Engineer: The binder covers a loop-rich surface, with many charged side chains, on the putative deferrochelatase/peroxidase YfeX from Pseudomonadota.

Target: MPQPQTAICAEGETFAAFLTLMVTDAAAARRALRGLPALGRRLAGETDDAALSCAVAVGAAIWPALYGSPAPRGLAPFQALADGPRQAPATPADLFLHVHGQRPDSVFALARAARAALGAAVTLVEEIHGFRTRQSRDLTGFVDGTENPCGAERPEAALVGDEDPAFAAGSHVSLQRYVHDLAAWERLSLAEQEAAVGRSKADDVELDDKPASAHIARVVIEDEDGAELQVVRHSLPYGGTDEHGLYFVAYARSPAPFRRMLEAMVRRDGQGHGDRLLDFSRAVTGAAFFAPSCDFLEQAE

Starting 81-residue minibinder: MSPEEREERAREKMARRQAKRALGRGNNLLNEVVYDYRYGGLSPRRLAWKRRQLARLLRRMPPDFQERFLRMEAEHIASLA

Predicted starting complex, target first:
Amino acid sequence: MPQPQTAICAEGETFAAFLTLMVTDAAAARRALRGLPALGRRLAGETDDAALSCAVAVGAAIWPALYGSPAPRGLAPFQALADGPRQAPATPADLFLHVHGQRPDSVFALARAARAALGAAVTLVEEIHGFRTRQSRDLTGFVDGTENPCGAERPEAALVGDEDPAFAAGSHVSLQRYVHDLAAWERLSLAEQEAAVGRSKADDVELDDKPASAHIARVVIEDEDGAELQVVRHSLPYGGTDEHGLYFVAYARSPAPFRRMLEAMVRRDGQGHGDRLLDFSRAVTGAAFFAPSCDFLEQAE
Amino acid sequence: MSPEEREERAREKMARRQAKRALGRGNNLLNEVVYDYRYGGLSPRRLAWKRRQLARLLRRMPPDFQERFLRMEAEHIASLA
């Protein structure tokens, strides 16, 4: 049974490191990637952080140079979307390194060790450190992540199975870094904030009469059979005093939910309504990847 | 399908969506309890507040979700062993 990389399904993290990288030496990078699952296991065994987890994911553009054919079914570059000022830019990267855990020192140690193992085979594009607030609230003050699958539903939502058997236990990844305009957000009344989200702030109760522009009215996506499309989210707040926001990261067994959710947020409906949250949050990155199984990484020559 | 049947189906779908969110919020609170226990932050006051919130969430769930929640709670508690 192929084993998934640990960051995909693990939960309980309060800190994360998110690194995007470009490959400059494909052969050296492939060799380093082969060792990352064992490195992750070693560092997890050396710390008191029971939740310490990692994953590395590979973009469509570099996949042939690293692993040839075949590629995971549906792996493709992130495609930009725009509808006036509402934007989801494409900012491609070759690798995504995801480390999360419960202690900042353990997350730093594993992220640093993994970055060092990749060495000169890569260049760093962006490094973001995320943190969890009490009750898992975004910096807007609203509860986040309550639609995330729990328990056995997490691997069912995130992991490739028999539909693409060469890539079983792998996972598709979508990333976006959002910058919040918290000053503008905080000028809204509570009622205006709740209308924008579609839920009460204090209790996370869905509003009965939410407007079409409410975020949750737009991002609850169903397949053709009426079942909700599910992803495993590891999104966290990030930032400093002058620039801060939400680092969106999600894993899924197929990329289709990511595109559907993105379209629902960015595009206005037939009556001109857009997602109200995008008036206060701007995506500044967008990238797509595939996180193969530990077995896949370890077997590559 | 009659108008009454469509309306009833919509109500049932909303109720199950609300229950799923309550389960997710409960899972987040249980993860916080585990964290606080492991790293020394679980005061009696914090525990009492979290227990009240968990009880509120549980009472608002239909029975099948209550069973899922209780199993999930037991799994979190077992992880502390």

Analyst: The binder's first helix makes most of the contacts. All structures and binding effects here are computed, and none is measured.

Engineer: What does R25W/N28L do? On that helix, R25 hydrogen-bonds to the target's D203 backbone but sits near its positive R137, and N28 touches target S136.

Analyst: It ranks higher and becomes the current lead. W25 lies against target V143, T146, D203 and D204 and hydrogen-bonds to the Q135 backbone, while L28 reaches G145. Added nonpolar contact and relief of charge repulsion may both contribute.

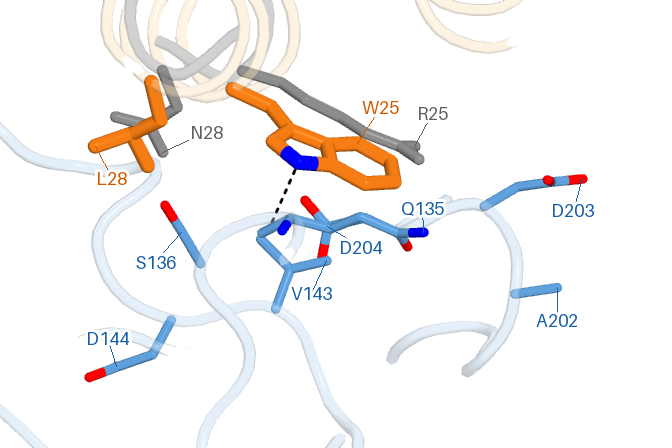
R25W/N28L near target Q135, S136, V143 and D203, with old side chains gray, new ones orange and target residues blue. Each close-up shows one of several predicted models, with close polar atoms joined by dashes; the text goes by what most predictions agree on, which may be fewer bonds.

Engineer: And K20R/Y35H? K20 forms a salt bridge with target E228, and Y35 rests against target T14 and Q102.

Analyst: The ranking is essentially unchanged, so the lead stays. R20 only grazes the target, but binder R21 picks up E228. H35 keeps tyrosine's partners and hydrogen-bonds to the Q102 backbone, so a smaller ring seems adequate.

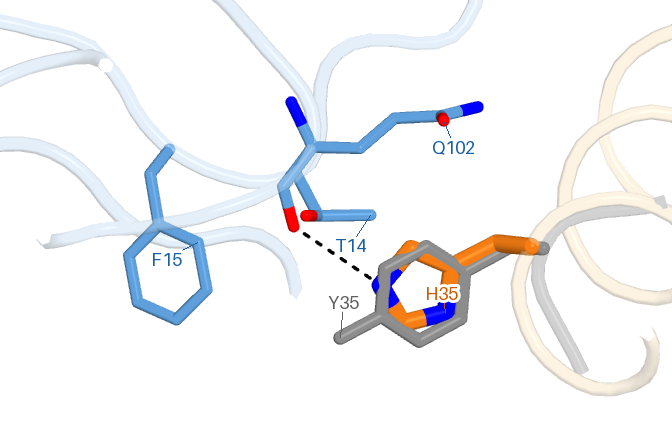
Y35H beside target T14, F15 and Q102.

Engineer: What about R17Q/L28Y? R17 pairs with target E206 and touches V220, while L28 meets target S136 and G145.

Analyst: Predicted affinity is far lower. Q17 loses the salt bridge. Y28 hydrogen-bonds to the target backbone at D144 and G145, but binder W25 and L29 lose interactions with Q135, and N31 its bond to E11. The larger ring may displace its neighbors, though either substitution could be responsible.

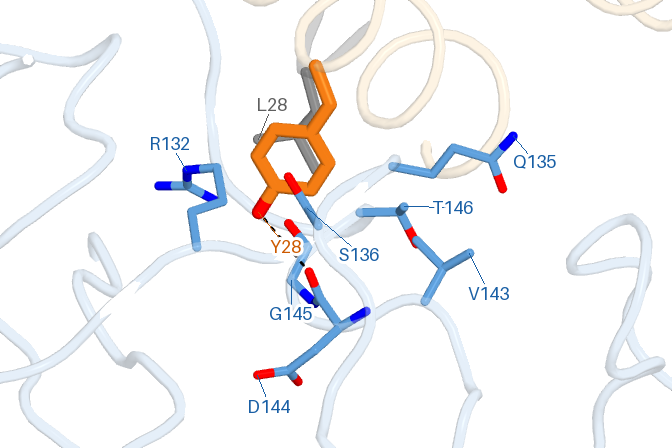
L28Y among target S136, V143, D144, G145 and T146.

Engineer: Suppose R17Q, again replacing the E206 partner, comes with Y39K. Y39 hydrogen-bonds to target Q102 and the D48 backbone, and touches R103.

Analyst: R17Q/Y39K ranks lower. Q17 hardly reaches the target, K39 finds no lasting partner, and binder E32 and D36 lose their bridges to R134. Both variants with Q17 suffer, suggesting arginine matters, though neither isolates it.

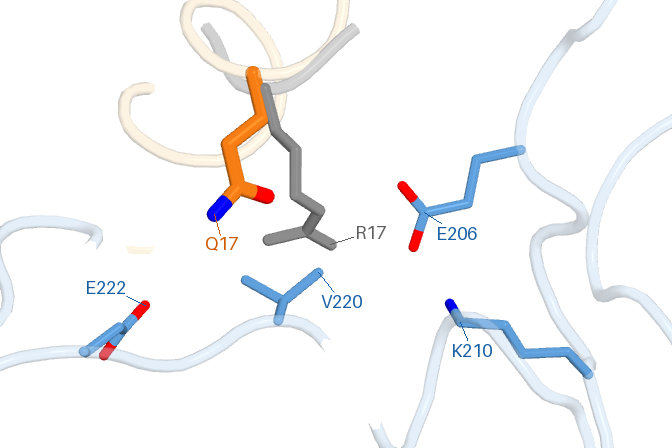
R17Q near target E206, K210, V220 and E222.

Engineer: How does N31H/Y35H fare? N31 hydrogen-bonds to target E11 and touches G12, while Y35 covers target T14 and Q102.

Analyst: The pair is predicted to be harmless, without displacing the lead. H31 keeps the E11 bond and adds ring contact. H35 again bonds to the Q102 backbone, but binder Y39 loses its bond to that residue, perhaps an even trade.

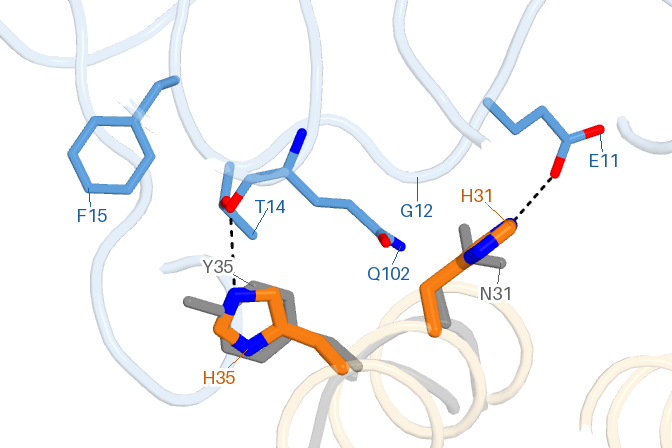
N31H/Y35H beside target E11, G12, T14 and Q102.

Engineer: And W25F/N31H? W25 spans target V143, T146, D203 and D204 and bonds to the Q135 backbone. N31 bonds to target E11.

Analyst: This variant ranks higher, and both substitutions carry forward. F25 retains V143, T146 and D204 without the hydrogen bond, and H31 leans against E11 while bonding to it. Since N31H brings no gain alongside Y35H, a better fit of phenylalanine is plausible but unproven.

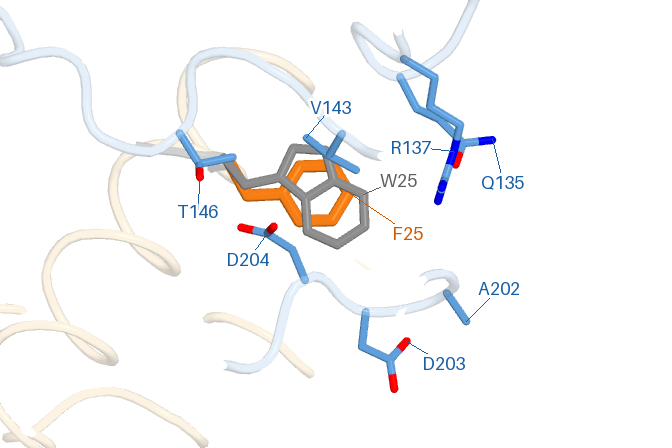
W25F among target Q135, V143, T146, D203 and D204.

Engineer: What of M14K/K20R? M14 touches target E206, and in the current lead K20 just brushes target T146 and Q230.

Analyst: Predicted affinity holds level, and neither is kept. K14 bridges to target D208 and R20 to E228, while binder R21 swaps E206 for E228. Exposed salt bridges often add little, because water already solvates the charges well.

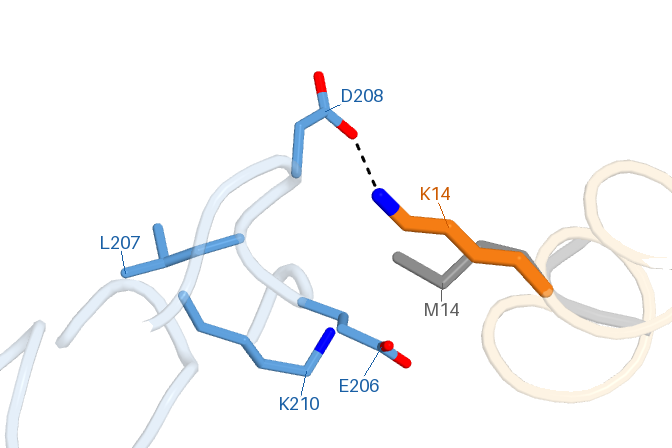
M14K near target E206, L207, D208 and K210.

Engineer: Then K20R/R56K? K20 has only those glancing contacts, and R56, on the second helix, has no consistent partner.

Analyst: Again the ranking hardly moves, and the lead stands. R20 pairs with target E228, and K56 skims D203. Position 20 appears to accept either positive residue.

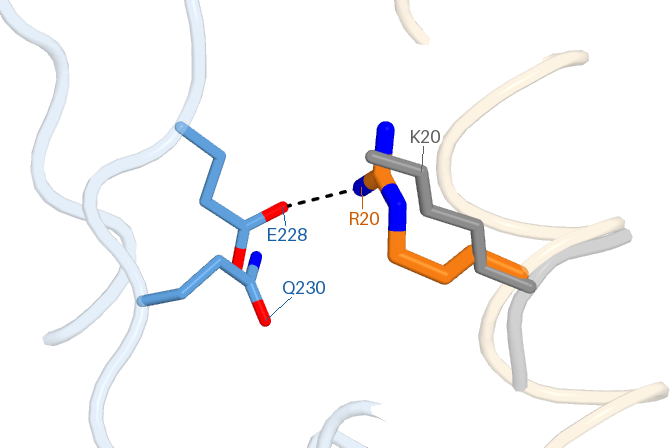
K20R beside target E228 and Q230.

Engineer: What happens with Y35T/R68P? Y35 lies against target T14 and Q102, and R68, on the third helix, bridges to target E153.

Analyst: The combination is predicted to be harmful. T35 hydrogen-bonds to Q102 but loses T14, and P68 gives up the salt bridge. Proline also lacks the backbone NH that helices rely on, so several causes are possible.

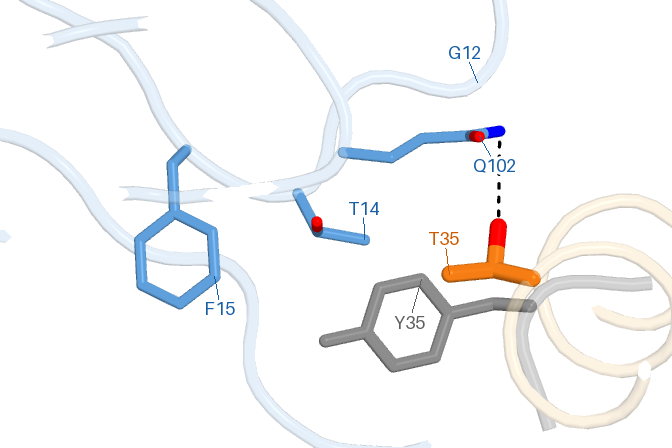
Y35T near target G12, T14, F15 and Q102.

Engineer: And L28N/R38K? L28 now touches target S136 and T146, while R38 grazes target A50 and Q102.

Analyst: It ranks about even, so the lead is retained. N28 keeps S136, and K38 hydrogen-bonds to Q102 as binder Y39 loses that bond. Leucine looks dispensable, hinting that position 25 drove the gain from R25W/N28L, although K38 could mask a cost.

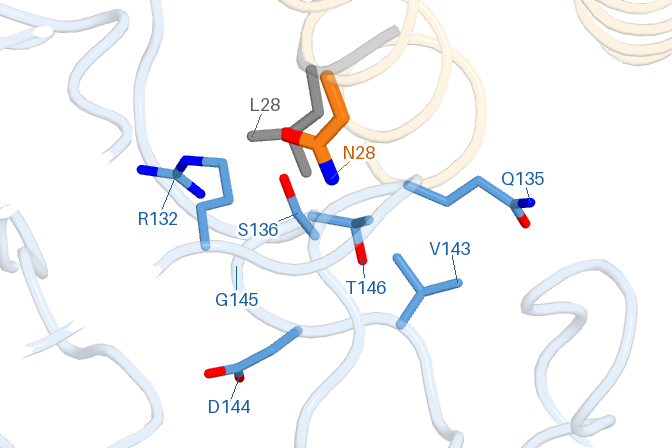
L28N near target S136, G145 and T146.

Engineer: How about F25L/Y35I? F25 covers target V143, T146 and D204, and Y35 covers target T14 and Q102.

Analyst: Predicted affinity is lower. L25 keeps only T146, and I35 only Q102. These aliphatic side chains apparently cannot span what the rings do, though the cost cannot be divided between them.

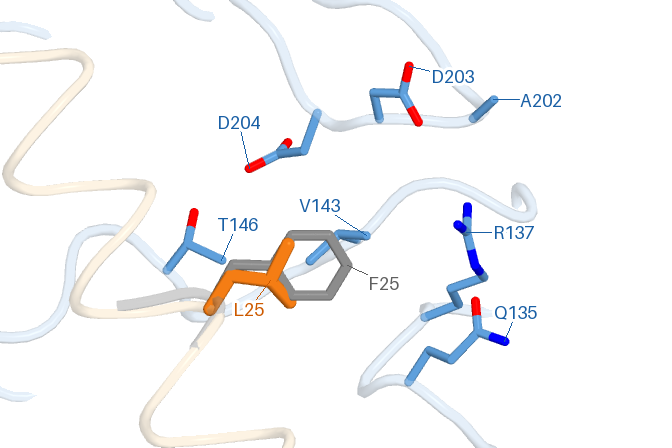
F25L among target V143, T146, D203 and D204.

Engineer: What does K13M/R21P do? K13 bridges to target E222. R21 bridges to target E206 and lies against T146 and R199.

Analyst: That ranks lower than the current lead. M13 touches target G226, P21 retains only T146, and both salt bridges vanish. Proline may also distort the main binding helix.

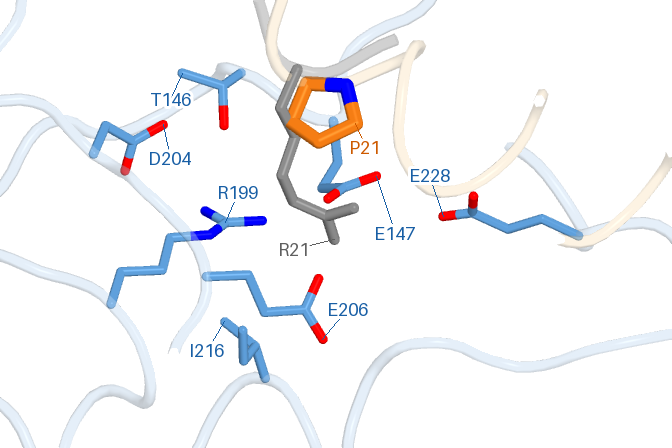
R21P near target T146, E147, R199 and E206.

Engineer: And E32K/Q53K? E32 pairs with target R134 and hydrogen-bonds to the Q135 backbone, while Q53, on the second helix, scarcely reaches target D203.

Analyst: Together they are predicted to be harmful. K53 gains a bridge to D203 and a bond to the A202 backbone, but K32 disengages and binder D36 also loses R134. Placing a positive charge beside that arginine is the likely problem.

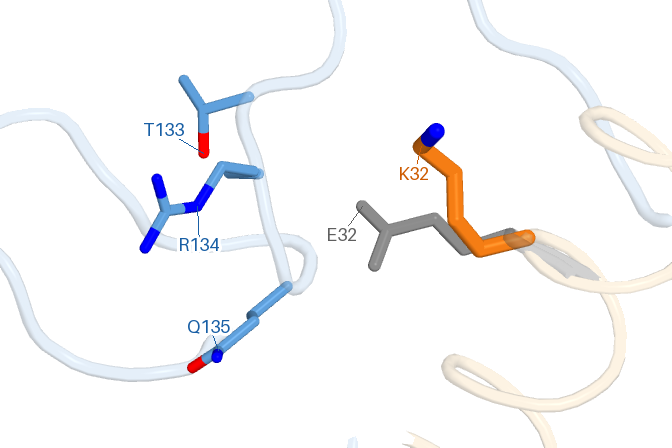
E32K beside target T133, R134 and Q135.

Engineer: What about K13V/L29K? K13 pairs with target E222, and L29 rests against target Q135.

Analyst: It ranks far lower. The binder cannot be placed reliably, so contacts offer no explanation. Valine cannot form the salt bridge, and lysine may be unwelcome near this arginine-bearing loop, but both ideas are conjecture.

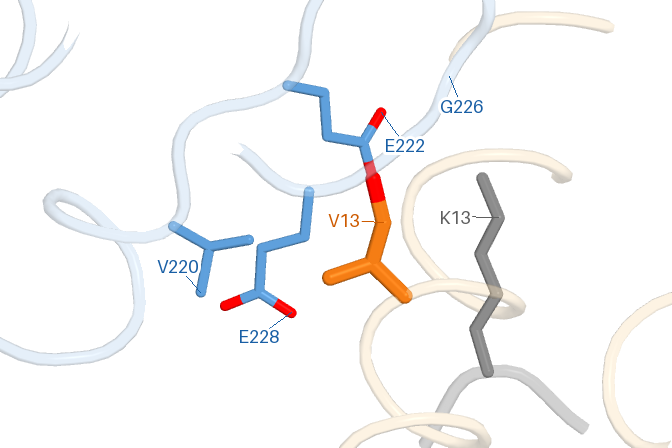
K13V near target V220, E222, G226 and E228.

Engineer: And G24Q/H31N? G24 lightly contacts target T146 and C150, while H31 bonds to and leans against target E11.

Analyst: Predicted affinity is lower, although Q24 bonds to the target's T146 backbone and touches N148 and C150. N31 keeps the E11 bond without the ring contact. Binder R21 shifts from E206 to E228, but that also happens with the neutral M14K/K20R. Crowding at position 24 or loss of histidine might be responsible.

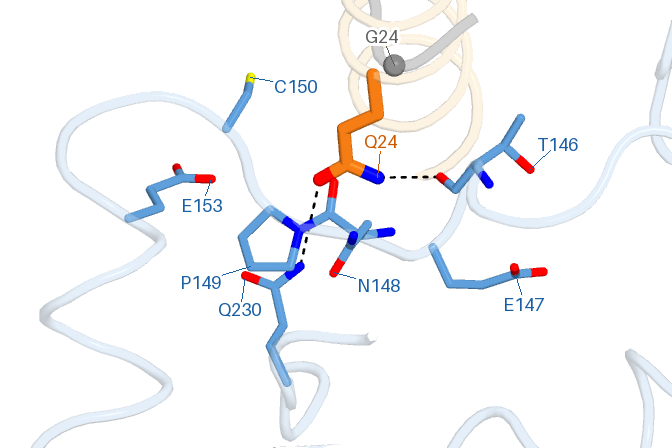
G24Q near target T146, N148 and C150.

Engineer: Which design comes out best overall?

Analyst: The one carrying R25F/N28L/N31H, which ranks higher than the start and has a confidently predicted interface: MSPEEREERAREKMARRQAKRALGFGNLLLHEVVYDYRYGGLSPRRLAWKRRQLARLLRRMPPDFQERFLRMEAEHIASLA

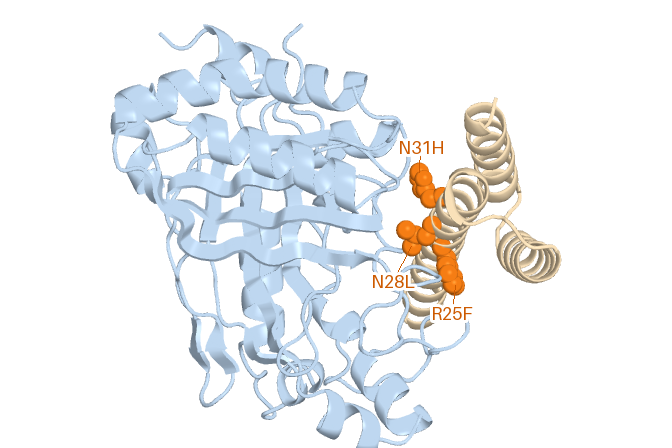
The final complex, with the target pale blue, the binder pale orange and side chains that differ from the start as orange spheres.

Engineer: So what does this target want from a binder?

Analyst: The predictions favor an unbroken first helix with an aromatic residue at 25, phenylalanine in the best design, over target V143 and T146. They favor positive residues at binder positions 13, 17 and 21, facing target E222 and E206, and acidic ones at 32 and 36, facing R134. Position 35 seems to suit a ring, tyrosine or histidine, against target T14 and Q102, and 31 a hydrogen-bond donor for E11. Binder L29, Y39 and R68 add contacts with target Q135, Q102 and E153, respectively.

Because substitutions come in pairs, these preferences are inferences. With that caveat, the predictions favor avoiding helical prolines, lysine at 29 or 32, and bulky additions at 24 or 28. Extra salt bridges from positions 14 and 20 bring no evident predicted gain.